Designing an antibody against a sigma factor-like helix-turn-helix protein

The target, a sigma factor-like helix-turn-helix DNA-binding protein from Pseudomonadota: VAVNEDGEAQRDLKKLLHELPEAQRQAILLTKVEGLSIAEASQRTGASESAVKVRVHRGLKRLAALVKV

The starting antibody Fv: VH: QVHLVQSGSELKKPGASVKVSCKASGYNSGILLIKWVRQAPGQGLEWMGWIITLIGKTAYAQGFTGRFVFSLDTSVDTAFLEISSLKTEDTGIYYCATQPFEYIGGDISEIPGKDVWGRGTLVTVSS VL: QSVLTQPPSASGTPGQSVNISCSGSSSNIGRSDVYWYQQLPGTAPKLLIYRNNQRPSGVPDRFSGSKSDTSASLAISGLRSEDEADYYCATYDSSVNGRLFGGGTKLTVL

Folding the sequences together gives this model.
Amino acid sequence: VAVNEDGEAQRDLKKLLHELPEAQRQAILLTKVEGLSIAEASQRTGASESAVKVRVHRGLKRLAALVKV
Amino acid sequence: QVHLVQSGSELKKPGASVKVSCKASGYNSGILLIKWVRQAPGQGLEWMGWIITLIGKTAYAQGFTGRFVFSLDTSVDTAFLEISSLKTEDTGIYYCATQPFEYIGGDISEIPGKDVWGRGTLVTVSS
Amino acid sequence: QSVLTQPPSASGTPGQSVNISCSGSSSNIGRSDVYWYQQLPGTAPKLLIYRNNQRPSGVPDRFSGSKSDTSASLAISGLRSEDEADYYCATYDSSVNGRLFGGGTKLTVL
Repeated sequence: VAVNEDGEAQRDLKKLLHELPEAQRQAILLTKVEGLSIAEASQRTGASESAVKVRVHRGLKRLAALVKV
Repeated sequence: QVHLVQSGSELKKPGASVKVSCKASGYNSGILLIKWVRQAPGQGLEWMGWIITLIGKTAYAQGFTGRFVFSLDTSVDTAFLEISSLKTEDTGIYYCATQPFEYIGGDISEIPGKDVWGRGTLVTVSS
Repeated sequence: QSVLTQPPSASGTPGQSVNISCSGSSSNIGRSDVYWYQQLPGTAPKLLIYRNNQRPSGVPDRFSGSKSDTSASLAISGLRSEDEADYYCATYDSSVNGRLFGGGTKLTVL
């Protein structure tokens, strides 16, 4: 059994991000981590601006449901 | 490259409240989590807990589940620590810290061995 | 309660080596990676060793870490006056579901 590299909540968050559907994860990372505008993320992904907004919203909501205290 | 800029020292009386800020600045690296650490005068370091910046989810270490509140204002990339009903034993330096990410190739990558600390905010509680 | 125990002080002369111990338990060091922080007087802590024995960029190789069972050690060779600081071990503890710092070791370089 591998020794747990536990402890960094930041690493745990990265794992939880990878449990999201790829489109939602991508939209969150582009807009909230890389800092792109909705328009820039729309251009990068080929999705409409409204689709990007929905993906971010749903992704963040799903992420919040996955994170345990 | 990423910096955490903390607010200036505070002098308070017992029973008051204080709100310490921790503003992220610098180039484009993601900051996904802010950790808070206390150091009483002449004492060691204590983990207080953390806040996840994307969703505002918090966790508090034992001993910090009451009067201590972490929060965010994402419009100005700032995390906050609020301490209510201040006691003289709350006197100390309060640090914020994070491990930055790089965003490359459509994914995030931990920057191994890199962490970033604010300079600390001295809070003095004295009657 | 869960505790990481360090000697409160250590000393050496320039050029010597010193080891700083960190004793824990199966719920912390025995299961989780150990980190070491250096805190120079009047400054914020700085990560010195991560994942038991890895050095961040910019940390000289005279700093090294190790762990065995439920204990960890920070070794500093070729002591210099600028190494005079407080040193803290840290790790995750599953029994309290949180991180711990050791009590700290004040290193004096005589």

The site takes in the target's largely acidic N-terminal stretch, the helix running through Leu13, and helical surfaces around Leu29 and Leu63. Numbering is sequential along each chain. Antibody residues are marked heavy-chain or light-chain, and unmarked residues are the target's. All structures and effects come from computer prediction, and none has been confirmed by experiment.

Each design is compared with the baseline, the best design so far. The first baseline is the starting antibody, which cannot be placed reliably on the target.

What does heavy-chain T58S, in CDR-H2, do?

Result: It is predicted to strengthen binding and becomes the baseline. The antibody now has a definable pose, yet heavy-chain Ser58 makes no consistent contact with the target. The contacts do not explain why losing a methyl group helps.

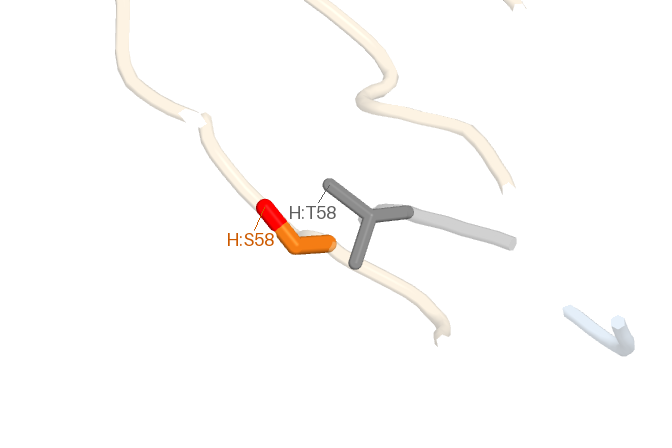
Heavy-chain T58S, with no target residue near enough to draw; close-ups show old side chains in gray, new ones in orange and target residues in blue. In every panel, a dashed line is a polar contact in that particular model; only those that persist from model to model count as bonds in the text.

What follows from heavy-chain Y103R and I108W with light-chain Y92Q?

Result: The combination is predicted to weaken binding greatly and is dropped. In the baseline, heavy-chain Tyr103 lies against Leu29, Val33 and Glu34, hydrogen bonding to the last. Heavy-chain Ile108 meets Lys14, Leu17 and Leu29, and light-chain Tyr92 meets Arg11. The mutant has no reliable pose. Charge and extra bulk may disrupt the hydrophobic patch around Leu29, but no mutation is isolated.

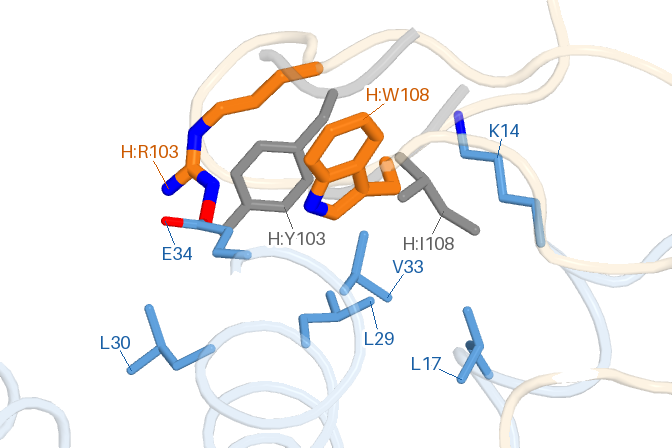
Heavy-chain I108W and Y103R with Lys14, Leu17, Leu29, Leu30, Val33 and Glu34.

How do heavy-chain I55E, A59Y and D107F fare with light-chain S32W?

Result: They are predicted to weaken binding sharply, and the baseline stays. Before mutation, heavy-chain Ile55 rests on Leu60, Leu63 and Ala64, heavy-chain Ala59 touches Val69, heavy-chain Asp107 hydrogen bonds to His18, and light-chain Ser32 grazes Asn4 and Arg11. Afterwards the pose is uncertain. A carboxylate among leucines is a plausible cause, though the new aromatic rings could also interfere.

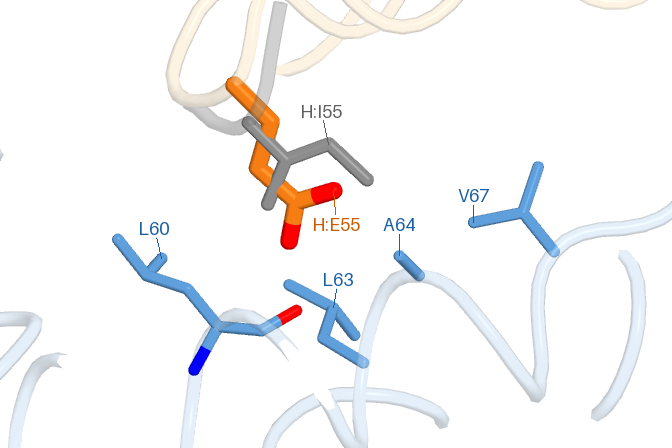
Heavy-chain I55E, laid onto the earlier pose, with Leu60, Leu63, Ala64 and Val67.

What happens with heavy-chain E110P and P112Y plus light-chain Y35V?

Result: This design is predicted to strengthen binding and becomes the baseline. Heavy-chain Glu110 sits near the like-charged Asp12, and proline removes that charge without making a lasting contact. Heavy-chain Tyr112 hydrogen bonds to Asn4 and light-chain Val35 leans on Glu5, where neither predecessor holds the target. The pose shifts, adding a backbone hydrogen bond between light-chain Arg31 and Val3. Less repulsion and a better grip on the N-terminus may both contribute.

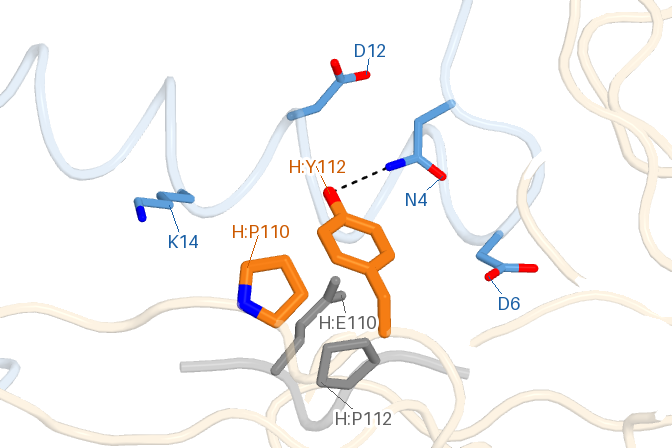
Heavy-chain E110P and P112Y with Asn4, Asp6, Asp12 and Lys14.

What is the effect of heavy-chain L54I and I108Y with light-chain Y92R and R99Q?

Result: They are predicted to weaken binding severely and are discarded. In the baseline, heavy-chain Leu54 contacts Ile28 and Lys32, heavy-chain Ile108 contacts Lys14 and Leu17, and light-chain Tyr92 contacts Glu8. Light-chain Arg99 forms a salt bridge with Asp6 and a hydrogen bond to the Glu5 backbone. No dependable pose survives. Losing a positive charge beside acidic residues could matter, as could crowding at heavy-chain position 108.

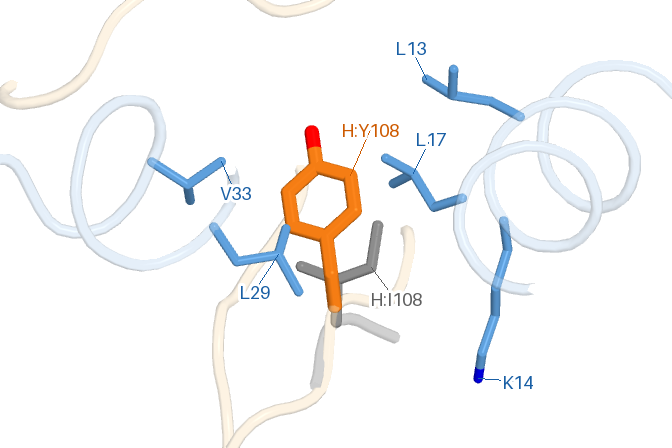
Heavy-chain I108Y with Leu13, Lys14, Leu17, Leu29 and Val33.

What about heavy-chain S58T and G106V with light-chain D33T and V35L?

Result: The set is predicted to weaken binding and is not kept. Light-chain Asp33 pairs backbone to backbone with Val3, whereas threonine bonds to the Glu5 backbone. Light-chain Leu35 keeps the Glu5 contact, and heavy-chain Val106 only brushes His18, Arg25 and Leu29. As the pose shifts, heavy-chain Lys57 loses hydrogen bonds to the Ala64 and Val67 backbones. The design also reverses the helpful T58S, so the cause is unresolved.

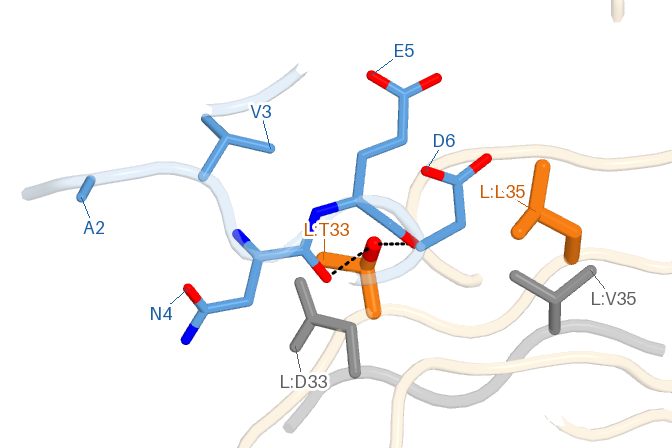
Light-chain D33T and V35L with the target's Ala2 through Asp6.

What does heavy-chain I55V do alone?

Result: The mutation is predicted to strengthen binding and joins the baseline. Valine keeps isoleucine's contacts with Leu63, Ala64 and Val67. Elsewhere, heavy-chain Gly30 gains a backbone hydrogen bond with Lys32, heavy-chain Leu32 reaches Val33 and heavy-chain Trp50 reaches Asp12, although heavy-chain Lys57 loses its bonds to the target backbone. The shorter side chain may let the neighboring loops settle closer while still covering the hydrophobic patch.

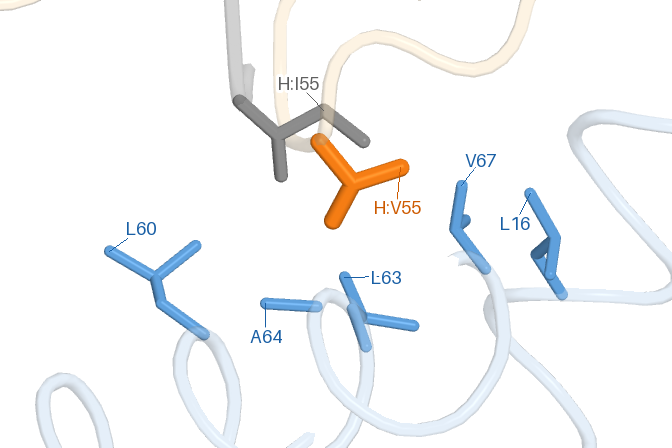
Heavy-chain I55V with Leu16, Leu60, Leu63, Ala64 and Val67.

How does the antibody respond to heavy-chain I52V and P110R with light-chain N97I?

Result: Together they are predicted to weaken binding, so the baseline stands. Heavy-chain position 52 trades Leu13 for Val67, and light-chain position 97 leaves Glu8. Heavy-chain Arg110 replaces proline's Gln10 contact with salt bridges to Asp6 and Asp12. The pose shifts, and CDR-H1 loses contacts with Ala9, Lys32 and Val33. The new salt bridges apparently do not make up for the lost fit.

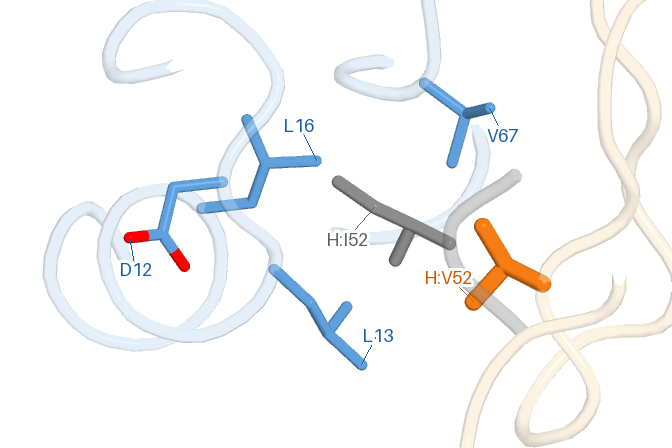
Heavy-chain I52V with Asp12, Leu13, Leu16 and Val67.

What comes of heavy-chain L33V, I52L and F101Y with light-chain V96L?

Result: These mutations are predicted to strengthen binding, and all enter the baseline. Heavy-chain Val33 retains the Ala9 contact, while heavy-chain Leu52 adds Ala9 to the Leu13 contact of isoleucine. Heavy-chain Tyr101 keeps phenylalanine's contact with Gln10 and gives up Leu13, but gains a hydrogen bond to Asp6. Light-chain position 96 stays clear of the target. Snugger packing and the new hydroxyl are plausible contributors, neither tested alone.

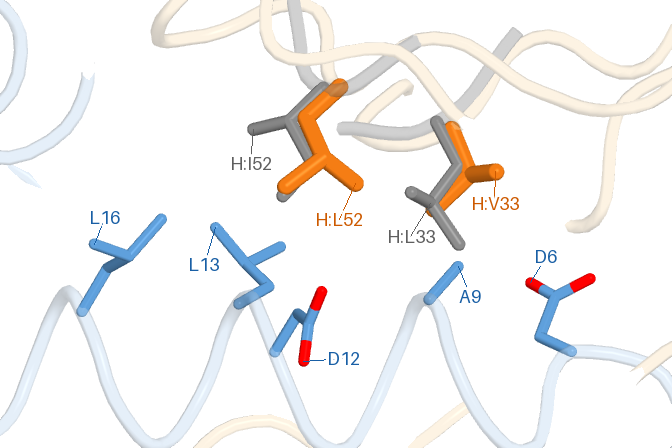
Heavy-chain I52L and L33V with Asp6, Ala9, Asp12, Leu13 and Leu16.

What does light-chain N97G, in CDR-L3, change?

Result: Predicted binding is about the same, and the baseline stays. Asparagine rests against Glu8, which glycine hardly reaches, and light-chain Tyr92 loses Gly7. These contacts appear to contribute little.

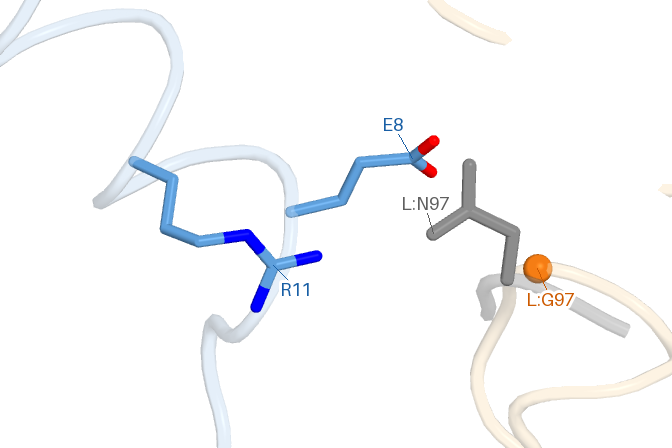
Light-chain N97G with Glu8 and Arg11.

What does heavy-chain L52D, in CDR-H2, change?

Result: It is predicted to weaken binding drastically and is dropped. Leucine covers Ala9 and Leu13, whereas aspartate only skims Leu29 in a different pose. Burying a carboxylate against nonpolar side chains, near the acidic Asp12, is probably too costly. Here a lone mutation accounts for the whole loss.

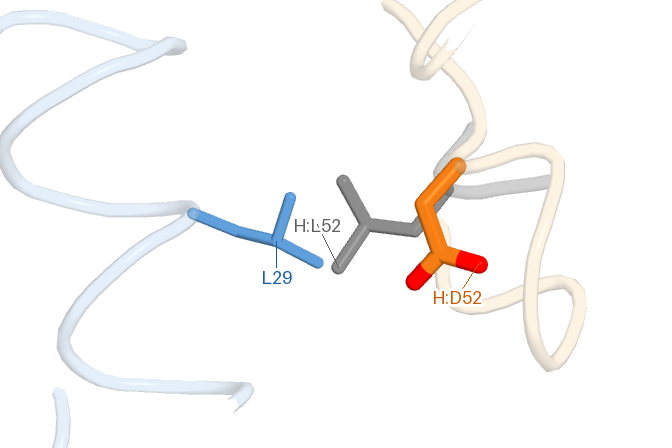
Heavy-chain L52D with Leu29, the old antibody laid onto the new pose.

How does heavy-chain S29A, in CDR-H1, fare?

Result: It leaves predicted binding essentially unchanged and is not adopted. Both side chains make only glancing contact around Lys32, Val33 and Gly35, so the hydroxyl seems dispensable. A new hydrogen bond from heavy-chain Tyr27 to the Glu34 backbone brings no net gain.

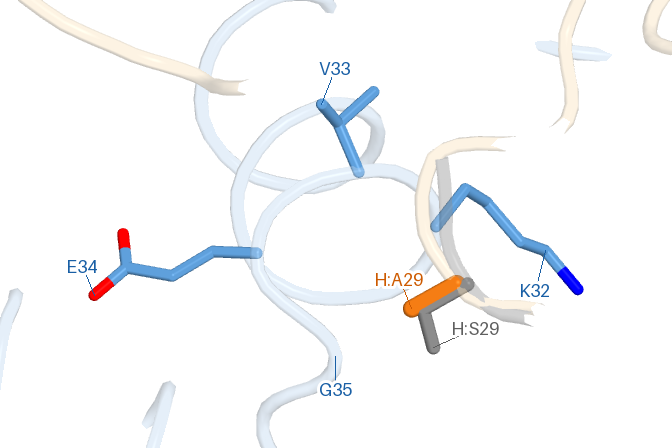
Heavy-chain S29A with Lys32, Val33, Glu34 and Gly35.

What happens with heavy-chain D107E and D115H plus light-chain D33S?

Result: Binding is predicted to stay much the same, as does the baseline. Heavy-chain His115 contacts Glu5 without aspartate's like charge, light-chain Ser33 still bonds to the Val3 backbone, and heavy-chain Glu107 remains marginal near His18. Heavy-chain Ile108 loses Leu17. The effects may be small or may cancel.

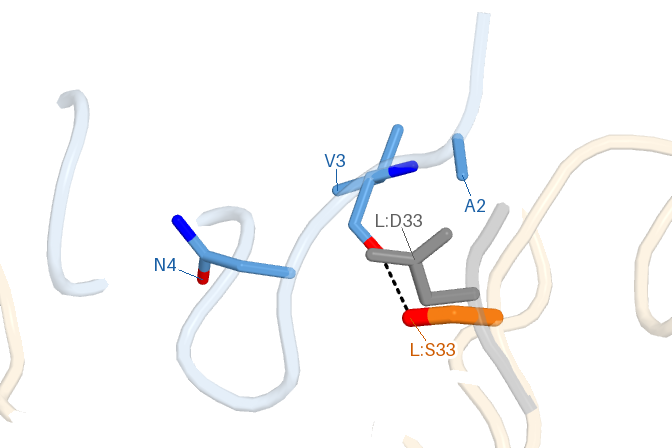
Light-chain D33S with Ala2, Val3 and Asn4.

What follows from heavy-chain L32P, L54F, Y101R and Y103G?

Result: The design is predicted to weaken binding greatly and is set aside. In the heavy chain, Pro32 keeps the target's Leu13 but loses its Val33, and Phe54 exchanges the target's Leu60 for its Leu13 and Val33. Heavy-chain Arg101 bonds to Gln10 instead of Asp6. Heavy-chain Gly103 makes a backbone bond to Glu34 but cannot replace tyrosine's coverage of Leu29, Leu30 and Val33. Lost hydrophobic packing is a likely cause, though the blame cannot be divided.

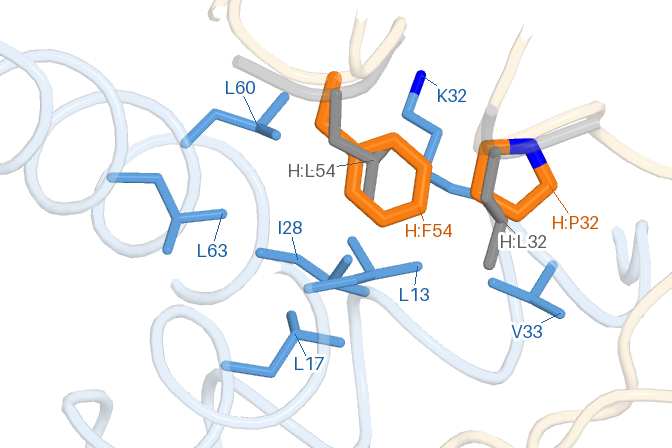
Heavy-chain L54F and L32P with Leu13, Ile28, Lys32, Val33 and Leu60.

What does heavy-chain I108P, in CDR-H3, do?

Result: No clear change in binding is predicted, and isoleucine stays. Proline keeps Leu17 and Leu29 but loses Leu13 and Lys14, while heavy-chain Asp107 picks up Lys14. A compact nonpolar residue seems sufficient here. The aromatic replacements appear only in much poorer designs, alongside other mutations.

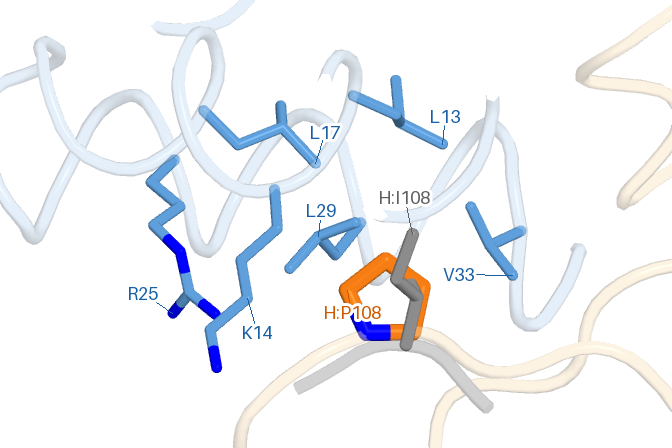
Heavy-chain I108P with Leu13, Lys14, Leu17, Arg25, Leu29 and Val33.

And heavy-chain S109T, next door?

Result: Predicted binding holds about level, so serine remains. Neither side chain engages the target consistently, which probably leaves the extra methyl group little to do.

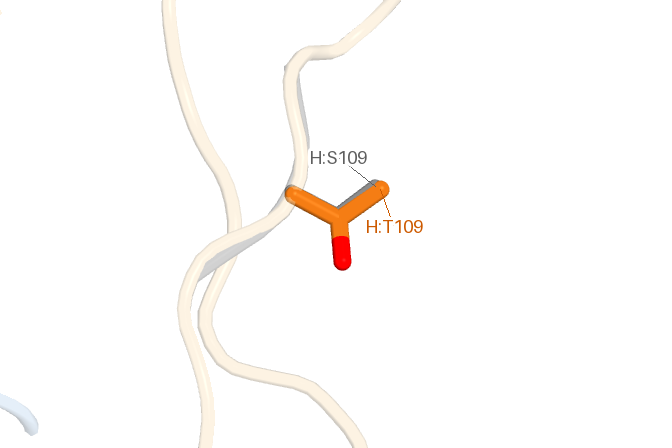
Heavy-chain S109T, with no target residue near enough to draw.

What is the effect of heavy-chain I104T, in the same loop?

Result: It makes little difference to predicted binding and is not kept. Neither isoleucine nor threonine has a persistent target contact, so added polarity appears to be tolerated.

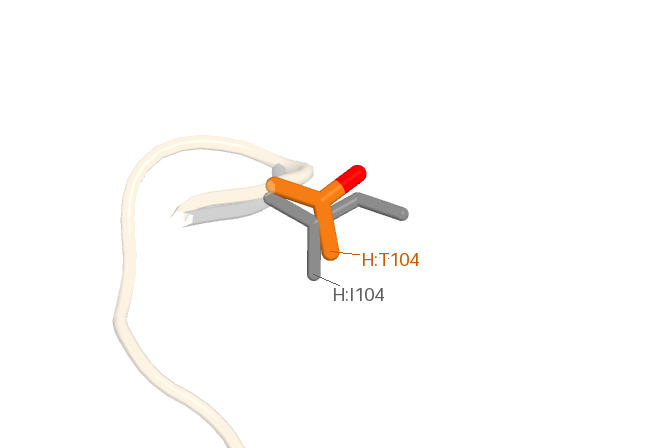
Heavy-chain I104T, with no target residue in drawing range.

The best design carries heavy-chain L33V, I52L, I55V, T58S, F101Y, E110P and P112Y, with light-chain Y35V and V96L. Its interface is modelled with confidence, and it is predicted to bind far more strongly than the starting antibody.

Its sequence: VH: QVHLVQSGSELKKPGASVKVSCKASGYNSGILVIKWVRQAPGQGLEWMGWILTLVGKSAYAQGFTGRFVFSLDTSVDTAFLEISSLKTEDTGIYYCATQPYEYIGGDISPIYGKDVWGRGTLVTVSS VL: QSVLTQPPSASGTPGQSVNISCSGSSSNIGRSDVVWYQQLPGTAPKLLIYRNNQRPSGVPDRFSGSKSDTSASLAISGLRSEDEADYYCATYDSSLNGRLFGGGTKLTVL

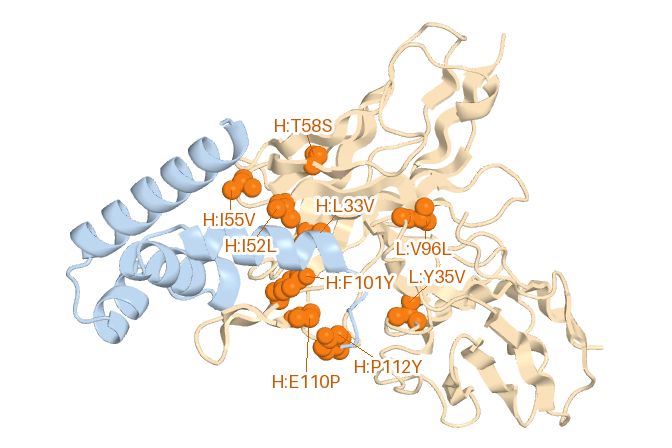
The final complex, with the target pale blue, the antibody pale orange and side chains that differ from the start as orange spheres.

The predictions favor a hydrophobic center supplied by the heavy chain. The clearest preferences are a nonpolar residue such as leucine at heavy-chain position 52, against Ala9 and Leu13, and valine rather than isoleucine at heavy-chain position 55, against Leu63 and Val67. Around them, heavy-chain Leu32, Leu54 and Tyr103 cover the surface formed by Ile28, Leu29, Leu30, Val33 and Leu60, and heavy-chain position 108 takes isoleucine or proline against Leu17 and Leu29.

Along the acidic edge, the favored design offers hydrogen-bond donors and positive charges. Heavy-chain Tyr101 and Lys35 engage Asp6, and heavy-chain Lys57 pairs with Asp12. Heavy-chain Tyr112 and light-chain Asp33, Val35 and Arg99 hold the stretch from Val3 to Glu5. Light-chain position 97 and heavy-chain positions 29, 104 and 109 tolerate the substitutions tried.

Above all, the predictions argue against an acidic residue at heavy-chain position 52. On the less direct evidence of combined mutations, they also disfavor charge at heavy-chain positions 55 and 110, large aromatics at 108, removal of the ring at 103, and salt bridges gained at the expense of hydrophobic fit.